# Side-chain edits in a minibinder against a DUF1543 domain-containing protein

The target, a DUF1543 domain-containing protein from Pseudomonadota: MPKLHMFYLGGNAGRSNIEVHDIQFAVCDNYREAVPALKAAWFGDADKIHIDGWQIVEWADGYDIAVSETPKTKMPSEHAPRLYFANVGGYRAGQLAEAHAFGLFAAATPAEAKQKALQTLLTDSYVQQHKDNLKDVDNLLALDRIGNFHIRLTPNPHGKPAEIGFQGYLPI

The starting design, a helical minibinder of 65 residues: MTEEEKERLRLNAPRLKRRYRRMPPGEQRRFRKQLRNAAQQAMLQGDYDDAVFLNRLYYPIVFKR

A model of the two together, with the target as the first chain:
């Protein structure tokens, strides 16, 4: 039974001296099924992409997460939660490179999702800067549907994220 | 996307690249987000040929080749 996967990708783009990375999503039973979608989504050099890891997404932020090919037949209320991916960037004292953290959040609006991300990510990091406004949401992505699969959230305040399914280096 | 839409975008890409180079940094950042969001939406909808097309159109505009 296919499940939502969050993939951590790496590779090169142009003349970069440092690898670039991205987070992408696919619904699959195994990573090989996701490869065409990951290649389609990759923004860097087409022959320089690898999977560094993935995590099956079955719970986030108080909700169980399932996928279904059955379209919703009823419009959801405007207060119904949606799944959001958010990326937050900020600077730690003494570090040249910007720190980044990402997560999955259940929220009714993009504004609520951004607020949760800023309150949750990089808060237990050592982001100590002279300029307190150097932490911000770099990207926010609503995950309502992936291909023919609809993302469905069911309340579960006592759940937990699945373990990391893979962490390594898989050229694709 | 239709092939006619893709062809219009290909023909306009050099003008868009020149316009991008003249944008202030804040406007450039917003523009990059718009292009990436378009490709991401195509990918999430399963329109993989469109996603590849948009990413390949986007790459030379942004990455200074």
């Amino acid at each position: 039974m296919p499940k939502l996967h969050m993939f951590y990708l790496g590779g090169n783009a142009g003349r970069s001296n440092i690898e670039v990375h991205d987070i992408q999503f696919a619904v699959c039973d195994n990573y090989r099924e996701a490869v065409p979608a990951l290649k389609a989504a990759w923004f860097g050099d087409a022959d320089k992409i690898h999977i560094d890891g993935w995590q099956i997404v079955e719970w986030a932020d108080g909700y169980d997460i399932a996928v279904s090919e059955t379209p919703k037949t009823k419009m959801p209320s405007e207060h119904a939660p949606r799944l959001y991916f958010a990326n937050v960037g900020g600077y730690r004292a003494g570090q040249l490179a910007e720190a980044h953290a990402f997560g999955l959040f259940a929220a009714a609006t993009p504004a609520e999702a951004k607020q949760k991300a800023l309150q949750t990510l990089l808060t237990d990091s050592y982001v100590q800067q002279h300029k307190d406004n150097l932490k911000d949401v770099d990207n926010l992505l609503a995950l309502d549907r992936i291909g023919n699969f609809h993302i469905r959230l069911t309340p579960n305040p006592h759940g937990k994220p699945a373990e990391i399914g893979f962490q390594g280096y898989l050229p694709i | 996307m239709t092939e006619e839409e893709k062809e219009r975008l290909r023909l306009n890409a050099p003008r868009l690249k020149r316009r991008y180079r003249r944008m202030p940094p804040g406007e450039q950042r917003r523009f990059r987000k718009q292009l990436r969001n378009a490709a991401q939406q195509a990918m999430l909808q399963g329109d993989y040929d469109d996603a590849v097309f948009l990413n390949r159109l986007y790459y030379p505009i942004v990455f200074k080749r």

The site on the target includes a helical face of alanines (Ala37, Ala40 and Ala41) and the loop that follows it, from Trp42 to Ala46. Nearby strands contribute Asp22, Gln24, Phe25, Asp138 and Leu141. All structures and binding changes here come from computational prediction rather than laboratory measurement.

Each variant is made from, and compared with, the best design so far, called the working design. Initially this is the starting design, which cannot be placed on the target with confidence.

## 1. Arg19 to Glu

Changing Arg19 to Glu in the binder's first helix leaves predicted binding essentially unchanged. The edit reverses a charge, but the glutamate finds no consistent partner on the target. The starting design is retained.

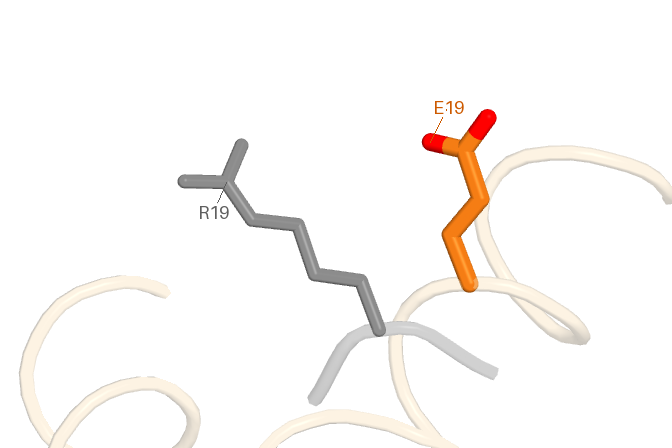
Arg19 to Glu, with the old side chain gray and the new one orange; target residues, otherwise blue, are too distant to appear. Each close-up shows one of several predicted models, with close polar atoms joined by dashes; the text follows the consensus of the predictions, so the two can differ.

## 2. Met43 to Tyr

With Met43 to Tyr, in the binder's second helix, predicted affinity increases greatly. Where there was no reliable pose, the tyrosine now rests against target Gln24, Ala37 and Ala41 and hydrogen-bonds to the backbone of target Phe25. Small alanine side chains plausibly leave room for a flat ring, which can cover them while holding its hydroxyl toward the strand. This variant becomes the working design.

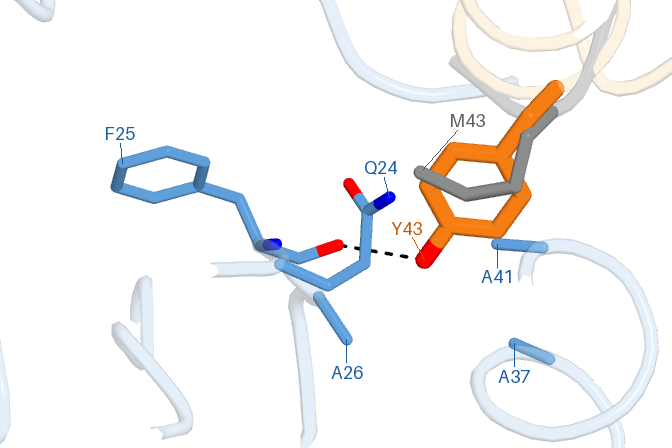
Met43 to Tyr, with target Gln24, Phe25, Ala37 and Ala41.

## 3. Arg19 to Met, Ala51 to Thr, Val52 to Ile and Lys64 to Leu

This variant combines Arg19 to Met, Ala51 to Thr, Val52 to Ile and Lys64 to Leu, and predicted binding is improved. In the binder's third helix, Ala51 only grazes target Ala40, whereas Thr51 also brushes target Ala41. Binder Ile52 lies against target Ala40, as the valine does. Binder positions 19 and 64, the latter in a loop, make no lasting contact before or after. No single edit can be credited, and all four are carried forward.

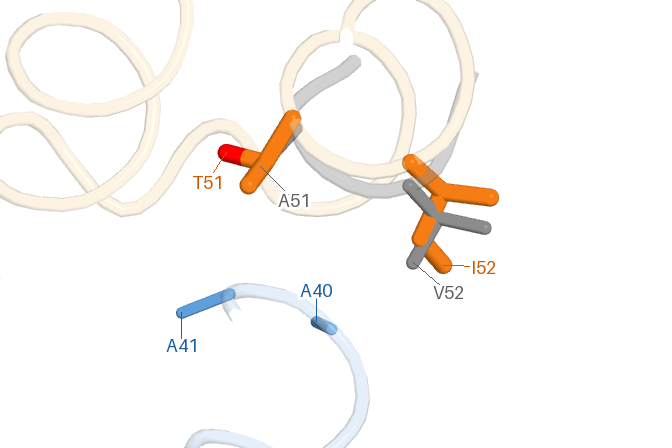
Val52 to Ile and Ala51 to Thr, with target Ala40 and Ala41.

## 4. Tyr43 to Trp

The predicted effect of Tyr43 to Trp is strongly negative. The tyrosine's fit between the target helix and strand gives way to an uncertain pose. Tryptophan is aromatic too, but its larger ring system may not fit, and it lacks the terminal hydroxyl. Tyr43 stays in the working design.

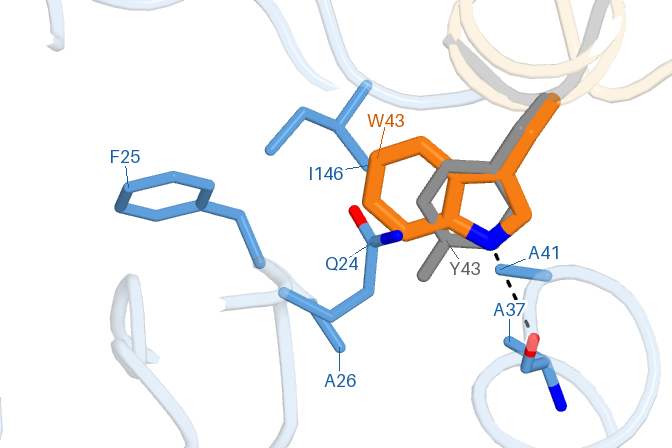
Tyr43 to Trp, with target Gln24, Phe25, Ala37, Ala41 and Ile146.

## 5. Thr51 to Asn

Thr51 to Asn is expected to reduce affinity sharply. Where threonine skims target Ala40 and Ala41, asparagine presses against Ala41. Binder Leu44 gains contact with target Leu143, but binder Tyr48 leaves target Ala37 and Ala40, and binder Asn55 loses its hydrogen bond to the backbone of target Trp42. The longer, more polar amide may disturb how the third helix sits on the alanines. The edit is discarded.

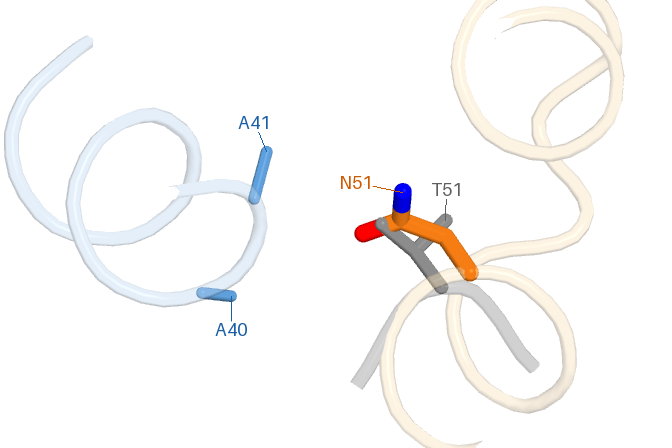
Thr51 to Asn, with target Ala40 and Ala41.

## 6. Gln41 to Glu

After Gln41 to Glu, in the binder's second helix, predicted binding is about the same. The glutamine makes only glancing contact with target Leu141 and the glutamate has none that persists, which suggests a peripheral position. The working design keeps Gln41.

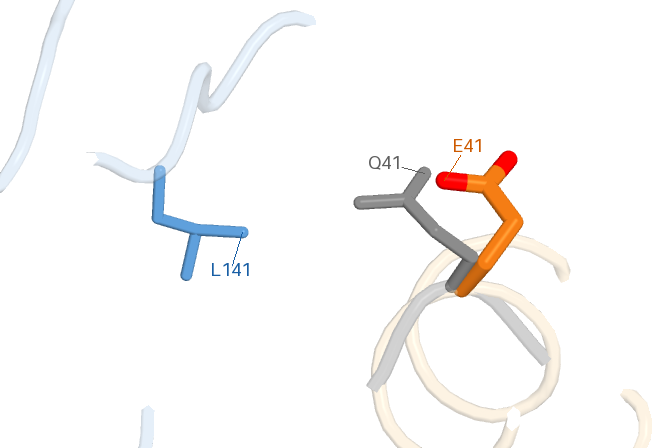
Gln41 to Glu, beside target Leu141.

## 7. Asn55 to Asp

Predicted binding is much weaker with Asn55 to Asp, in the binder's third helix. The asparagine hydrogen-bonds to the backbone of target Ala40, Ala41 and Trp42, whereas the variant cannot be positioned reliably. Aspartate is nearly the same size, but it cannot donate hydrogen bonds, and its charge would probably be unfavorable near the carbonyl oxygens at the end of the target helix. Asn55 is retained.

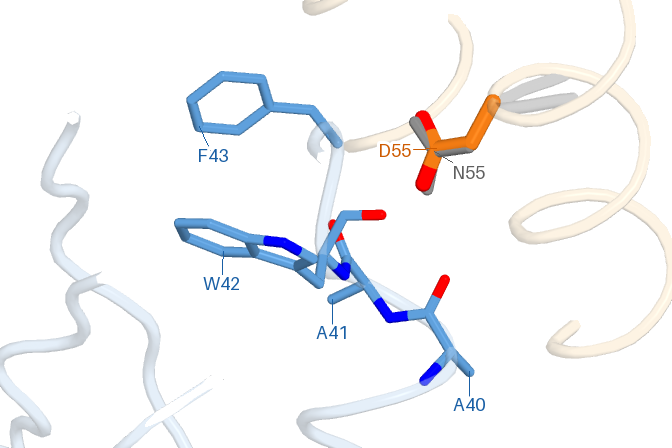
Asn55 to Asp, laid onto the working design's pose, with target Ala40, Ala41, Trp42 and Phe43.

## 8. Tyr43 to Met

Reverting Tyr43 to Met decreases predicted affinity greatly. Methionine still covers target Ala37 and Ala41 but gives up the contact with target Gln24 and the hydrogen bond to Phe25. Elsewhere, binder Lys33, Asn55 and Tyr59 lose interactions, while binder Leu44 and Thr51 gain some. Hydrophobic contact with the alanines alone appears insufficient, and the tyrosine is kept.

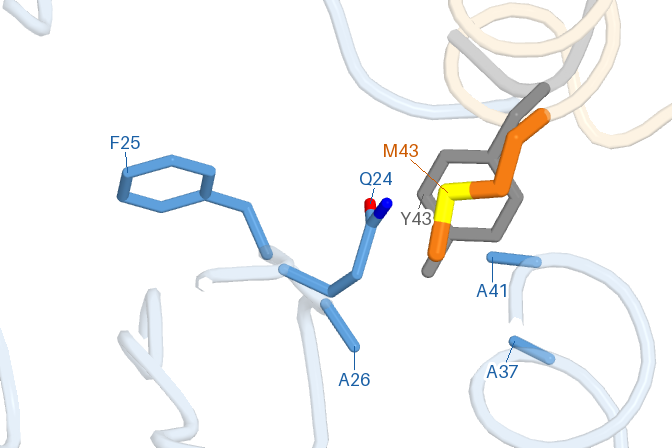
Tyr43 to Met, with target Gln24, Phe25, Ala37 and Ala41.

## 9. Tyr43 to Ser

Tyr43 to Ser has a large negative predicted effect. The binder adopts a different pose, in which position 43 leaves the tyrosine's partners, meets target Leu141 and hydrogen-bonds to the backbone of target Leu140 and Ala142, the latter through its own backbone. Serine keeps a hydroxyl but is presumably too short to span the target helix and strand. The working design is unchanged.

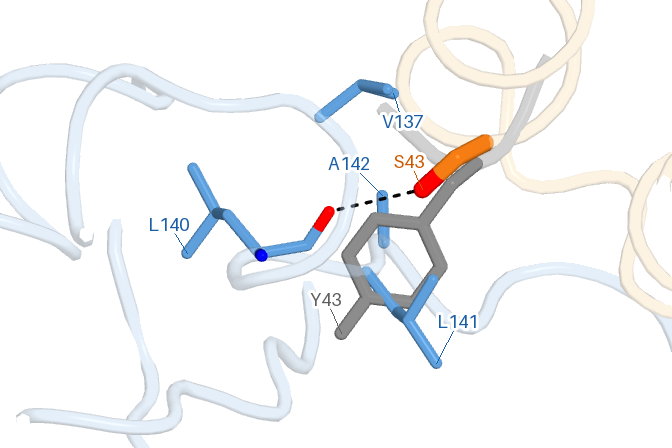
Tyr43 to Ser, with the old binder laid onto the new pose near target Leu140, Leu141 and Ala142.

## 10. Arg36 to Met, Thr51 to Asn, Tyr59 to Trp and Phe63 to His

Together, Arg36 to Met, Thr51 to Asn, Tyr59 to Trp and Phe63 to His reduce predicted binding severely, leaving no dependable pose. In the working design, Arg36 forms a salt bridge with target Asp22, which methionine cannot do, and leans on target Phe43. Binder Tyr59 engages target Gly14, Gly44 and Asp45, and binder Phe63 covers target Ala13 and Phe43. Because Thr51 to Asn is already very unfavorable alone, the cost of the other edits is unknown. None is kept.

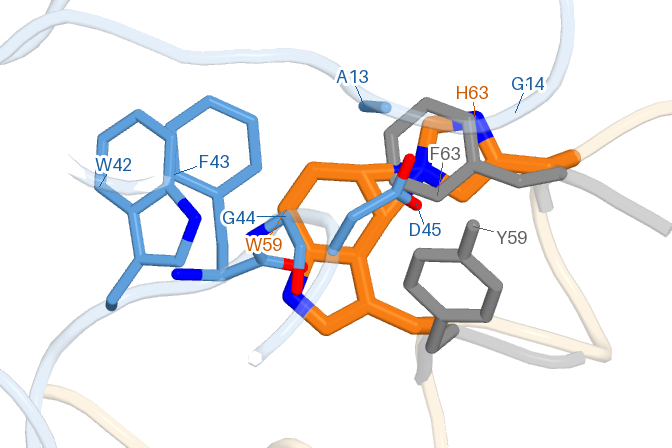
Tyr59 to Trp and Phe63 to His, laid onto the working design's pose, with target Ala13, Gly14, Phe43, Gly44 and Asp45.

## 11. Pro60 to Phe

Predicted binding is stronger with Pro60 to Phe, in the binder's third helix. Neither residue contacts the target consistently, so the effect seems indirect. Binder Thr51 settles onto target Ala40, and binder Asn55 comes to rest against target Trp42 and Phe43 while losing its hydrogen bond to the Trp42 backbone. Proline interrupts helical hydrogen bonding, so replacing it may let the helix sit better. Phe60 enters the working design.

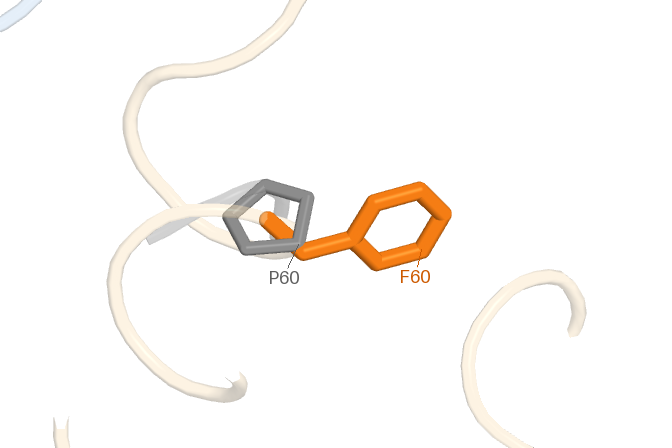
Pro60 to Phe, with no target residue near enough to be drawn.

## 12. Tyr43 to Gln, Arg56 to Phe, Tyr59 to Phe and Phe63 to Tyr

With Tyr43 to Gln, Arg56 to Phe, Tyr59 to Phe and Phe63 to Tyr, predicted affinity decreases steeply. Binder Gln43 reaches target Ala37 and Ala41 but no longer the strand. Binder Phe56 loses the arginine's hydrogen bonds to the backbone of target Trp42 and Gly44. Binder Phe59 touches more of the target loops but forfeits the hydrogen bond to target Asp45, while binder Tyr63 keeps the phenylalanine's partners. Lost hydrogen bonds are a plausible cause, although the edits cannot be separated. The variant is set aside.

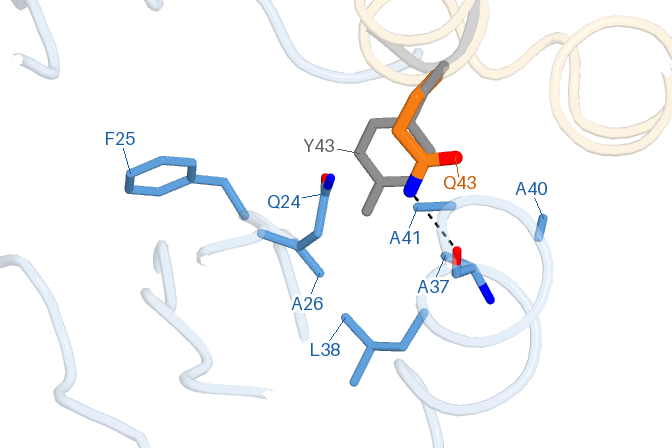
Tyr43 to Gln, with target Gln24, Phe25, Ala37 and Ala41.

## 13. Ile52 to Val

Returning Ile52 to Val has a roughly neutral predicted effect. Both branched side chains sit against target Ala40, so the extra carbon seems to add little. The working design keeps Ile52.

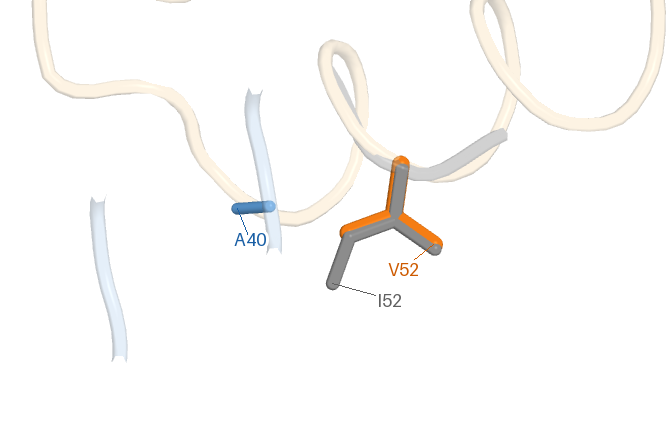
Ile52 to Val, beside target Ala40.

## 14. Thr51 to Tyr

Thr51 to Tyr makes predicted binding far weaker. Threonine lies directly against target Ala40, and with tyrosine the pose becomes uncertain. Taken with the asparagine result, this suggests that the helices approach too closely here for anything much larger than threonine, which is retained.

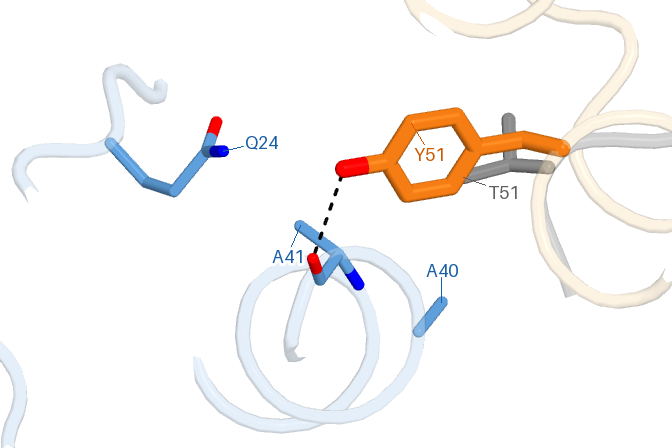
Thr51 to Tyr, with target Gln24, Ala40 and Ala41.

## 15. Leu44 to Ile, Gln45 to Met, Ile52 to Thr and Arg56 to Pro

The combination of Leu44 to Ile, Gln45 to Met, Ile52 to Thr and Arg56 to Pro is expected to reduce affinity greatly. Binder Ile44 keeps a backbone hydrogen bond with target Gly147 but loses the leucine's contact with target Leu141. Binder Met45 makes fuller contact with target Arg145, and binder Thr52 remains on target Ala40. Binder Pro56 loses the arginine's hydrogen bonds and could distort its helix, making it a likely but unproven contributor. None of these edits is adopted.

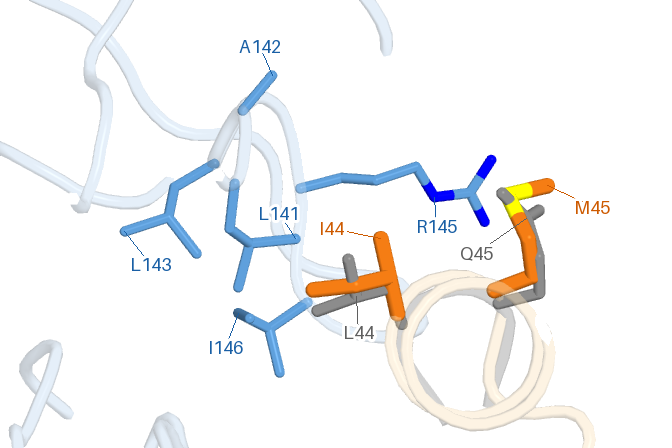
Leu44 to Ile and Gln45 to Met, with target Leu141, Leu143, Arg145 and Ile146.

## 16. Met19 to Gln, Tyr43 to Lys, Arg56 to Lys and Phe63 to Tyr

For Met19 to Gln, Tyr43 to Lys, Arg56 to Lys and Phe63 to Tyr, the predicted effect is strongly negative. Binder position 19 still has no regular partner, positions 43, 56 and 63 all lose theirs, and binder Tyr48 slips off target Ala40. A charged, flexible lysine probably suits the alanine surface poorly, although this variant does not isolate that edit. The working design stands.

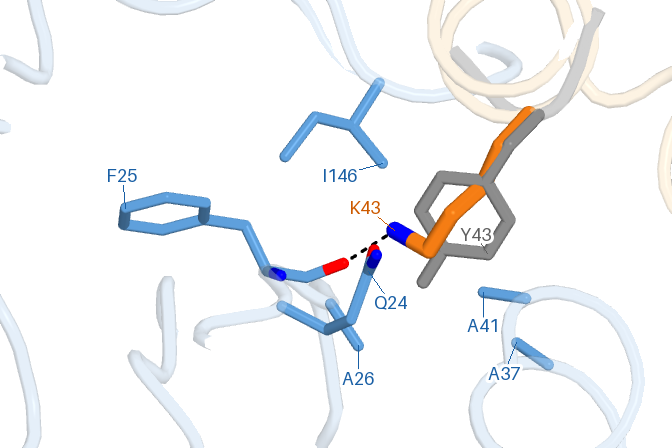
Tyr43 to Lys, with target Gln24, Phe25, Ala37 and Ala41.

## The final design and what the predictions favor

The best design overall is variant 11, which carries Arg19 to Met, Met43 to Tyr, Ala51 to Thr, Val52 to Ile, Pro60 to Phe and Lys64 to Leu. Its interface is modelled with confidence, and its predicted binding is far stronger than that of the starting design.

Its sequence: MTEEEKERLRLNAPRLKRMYRRMPPGEQRRFRKQLRNAAQQAYLQGDYDDTIFLNRLYYFIVFLR

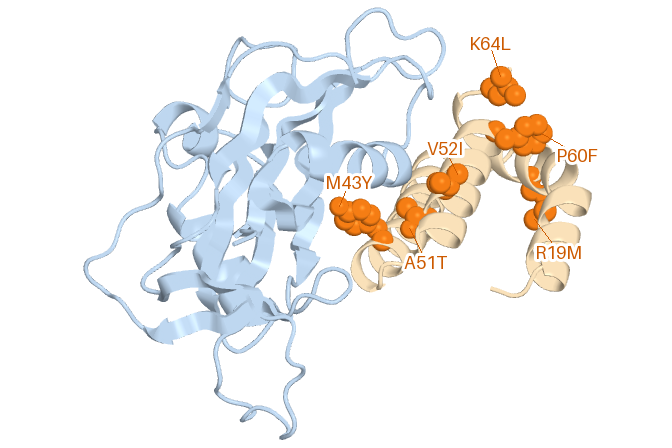
The final complex, with the target pale blue, the binder pale orange and side chains that differ from the start as orange spheres.

The predictions most clearly favor tyrosine at binder position 43, where it covers target Ala37 and Ala41 and hydrogen-bonds to the neighboring strand. They also favor a small residue such as threonine at binder position 51 and a neutral hydrogen-bond donor, asparagine, at 55. Valine and isoleucine serve about equally at 52, and phenylalanine is preferred to proline at 60.

Other binder residues carry the modelled interface but are not tested individually. Lys33 and Arg56 hydrogen-bond to the target backbone, Arg36 pairs with target Asp22, and Gln40 and Leu44 meet target Leu141. Among the binder's aromatic residues, Tyr48 covers the target's alanine face, Tyr58 and Phe63 lie against target Phe43, and Tyr59 hydrogen-bonds to target Asp45. Preserving these side chains is the cautious choice.

The predictions disfavor tryptophan, methionine or serine at binder position 43, asparagine or tyrosine at 51, and aspartate at 55. Every variant replacing binder Arg56 also fares much worse, though always alongside other edits. Overall, they favor a close fit over the target's alanines, combined with hydrogen bonds to its exposed backbone.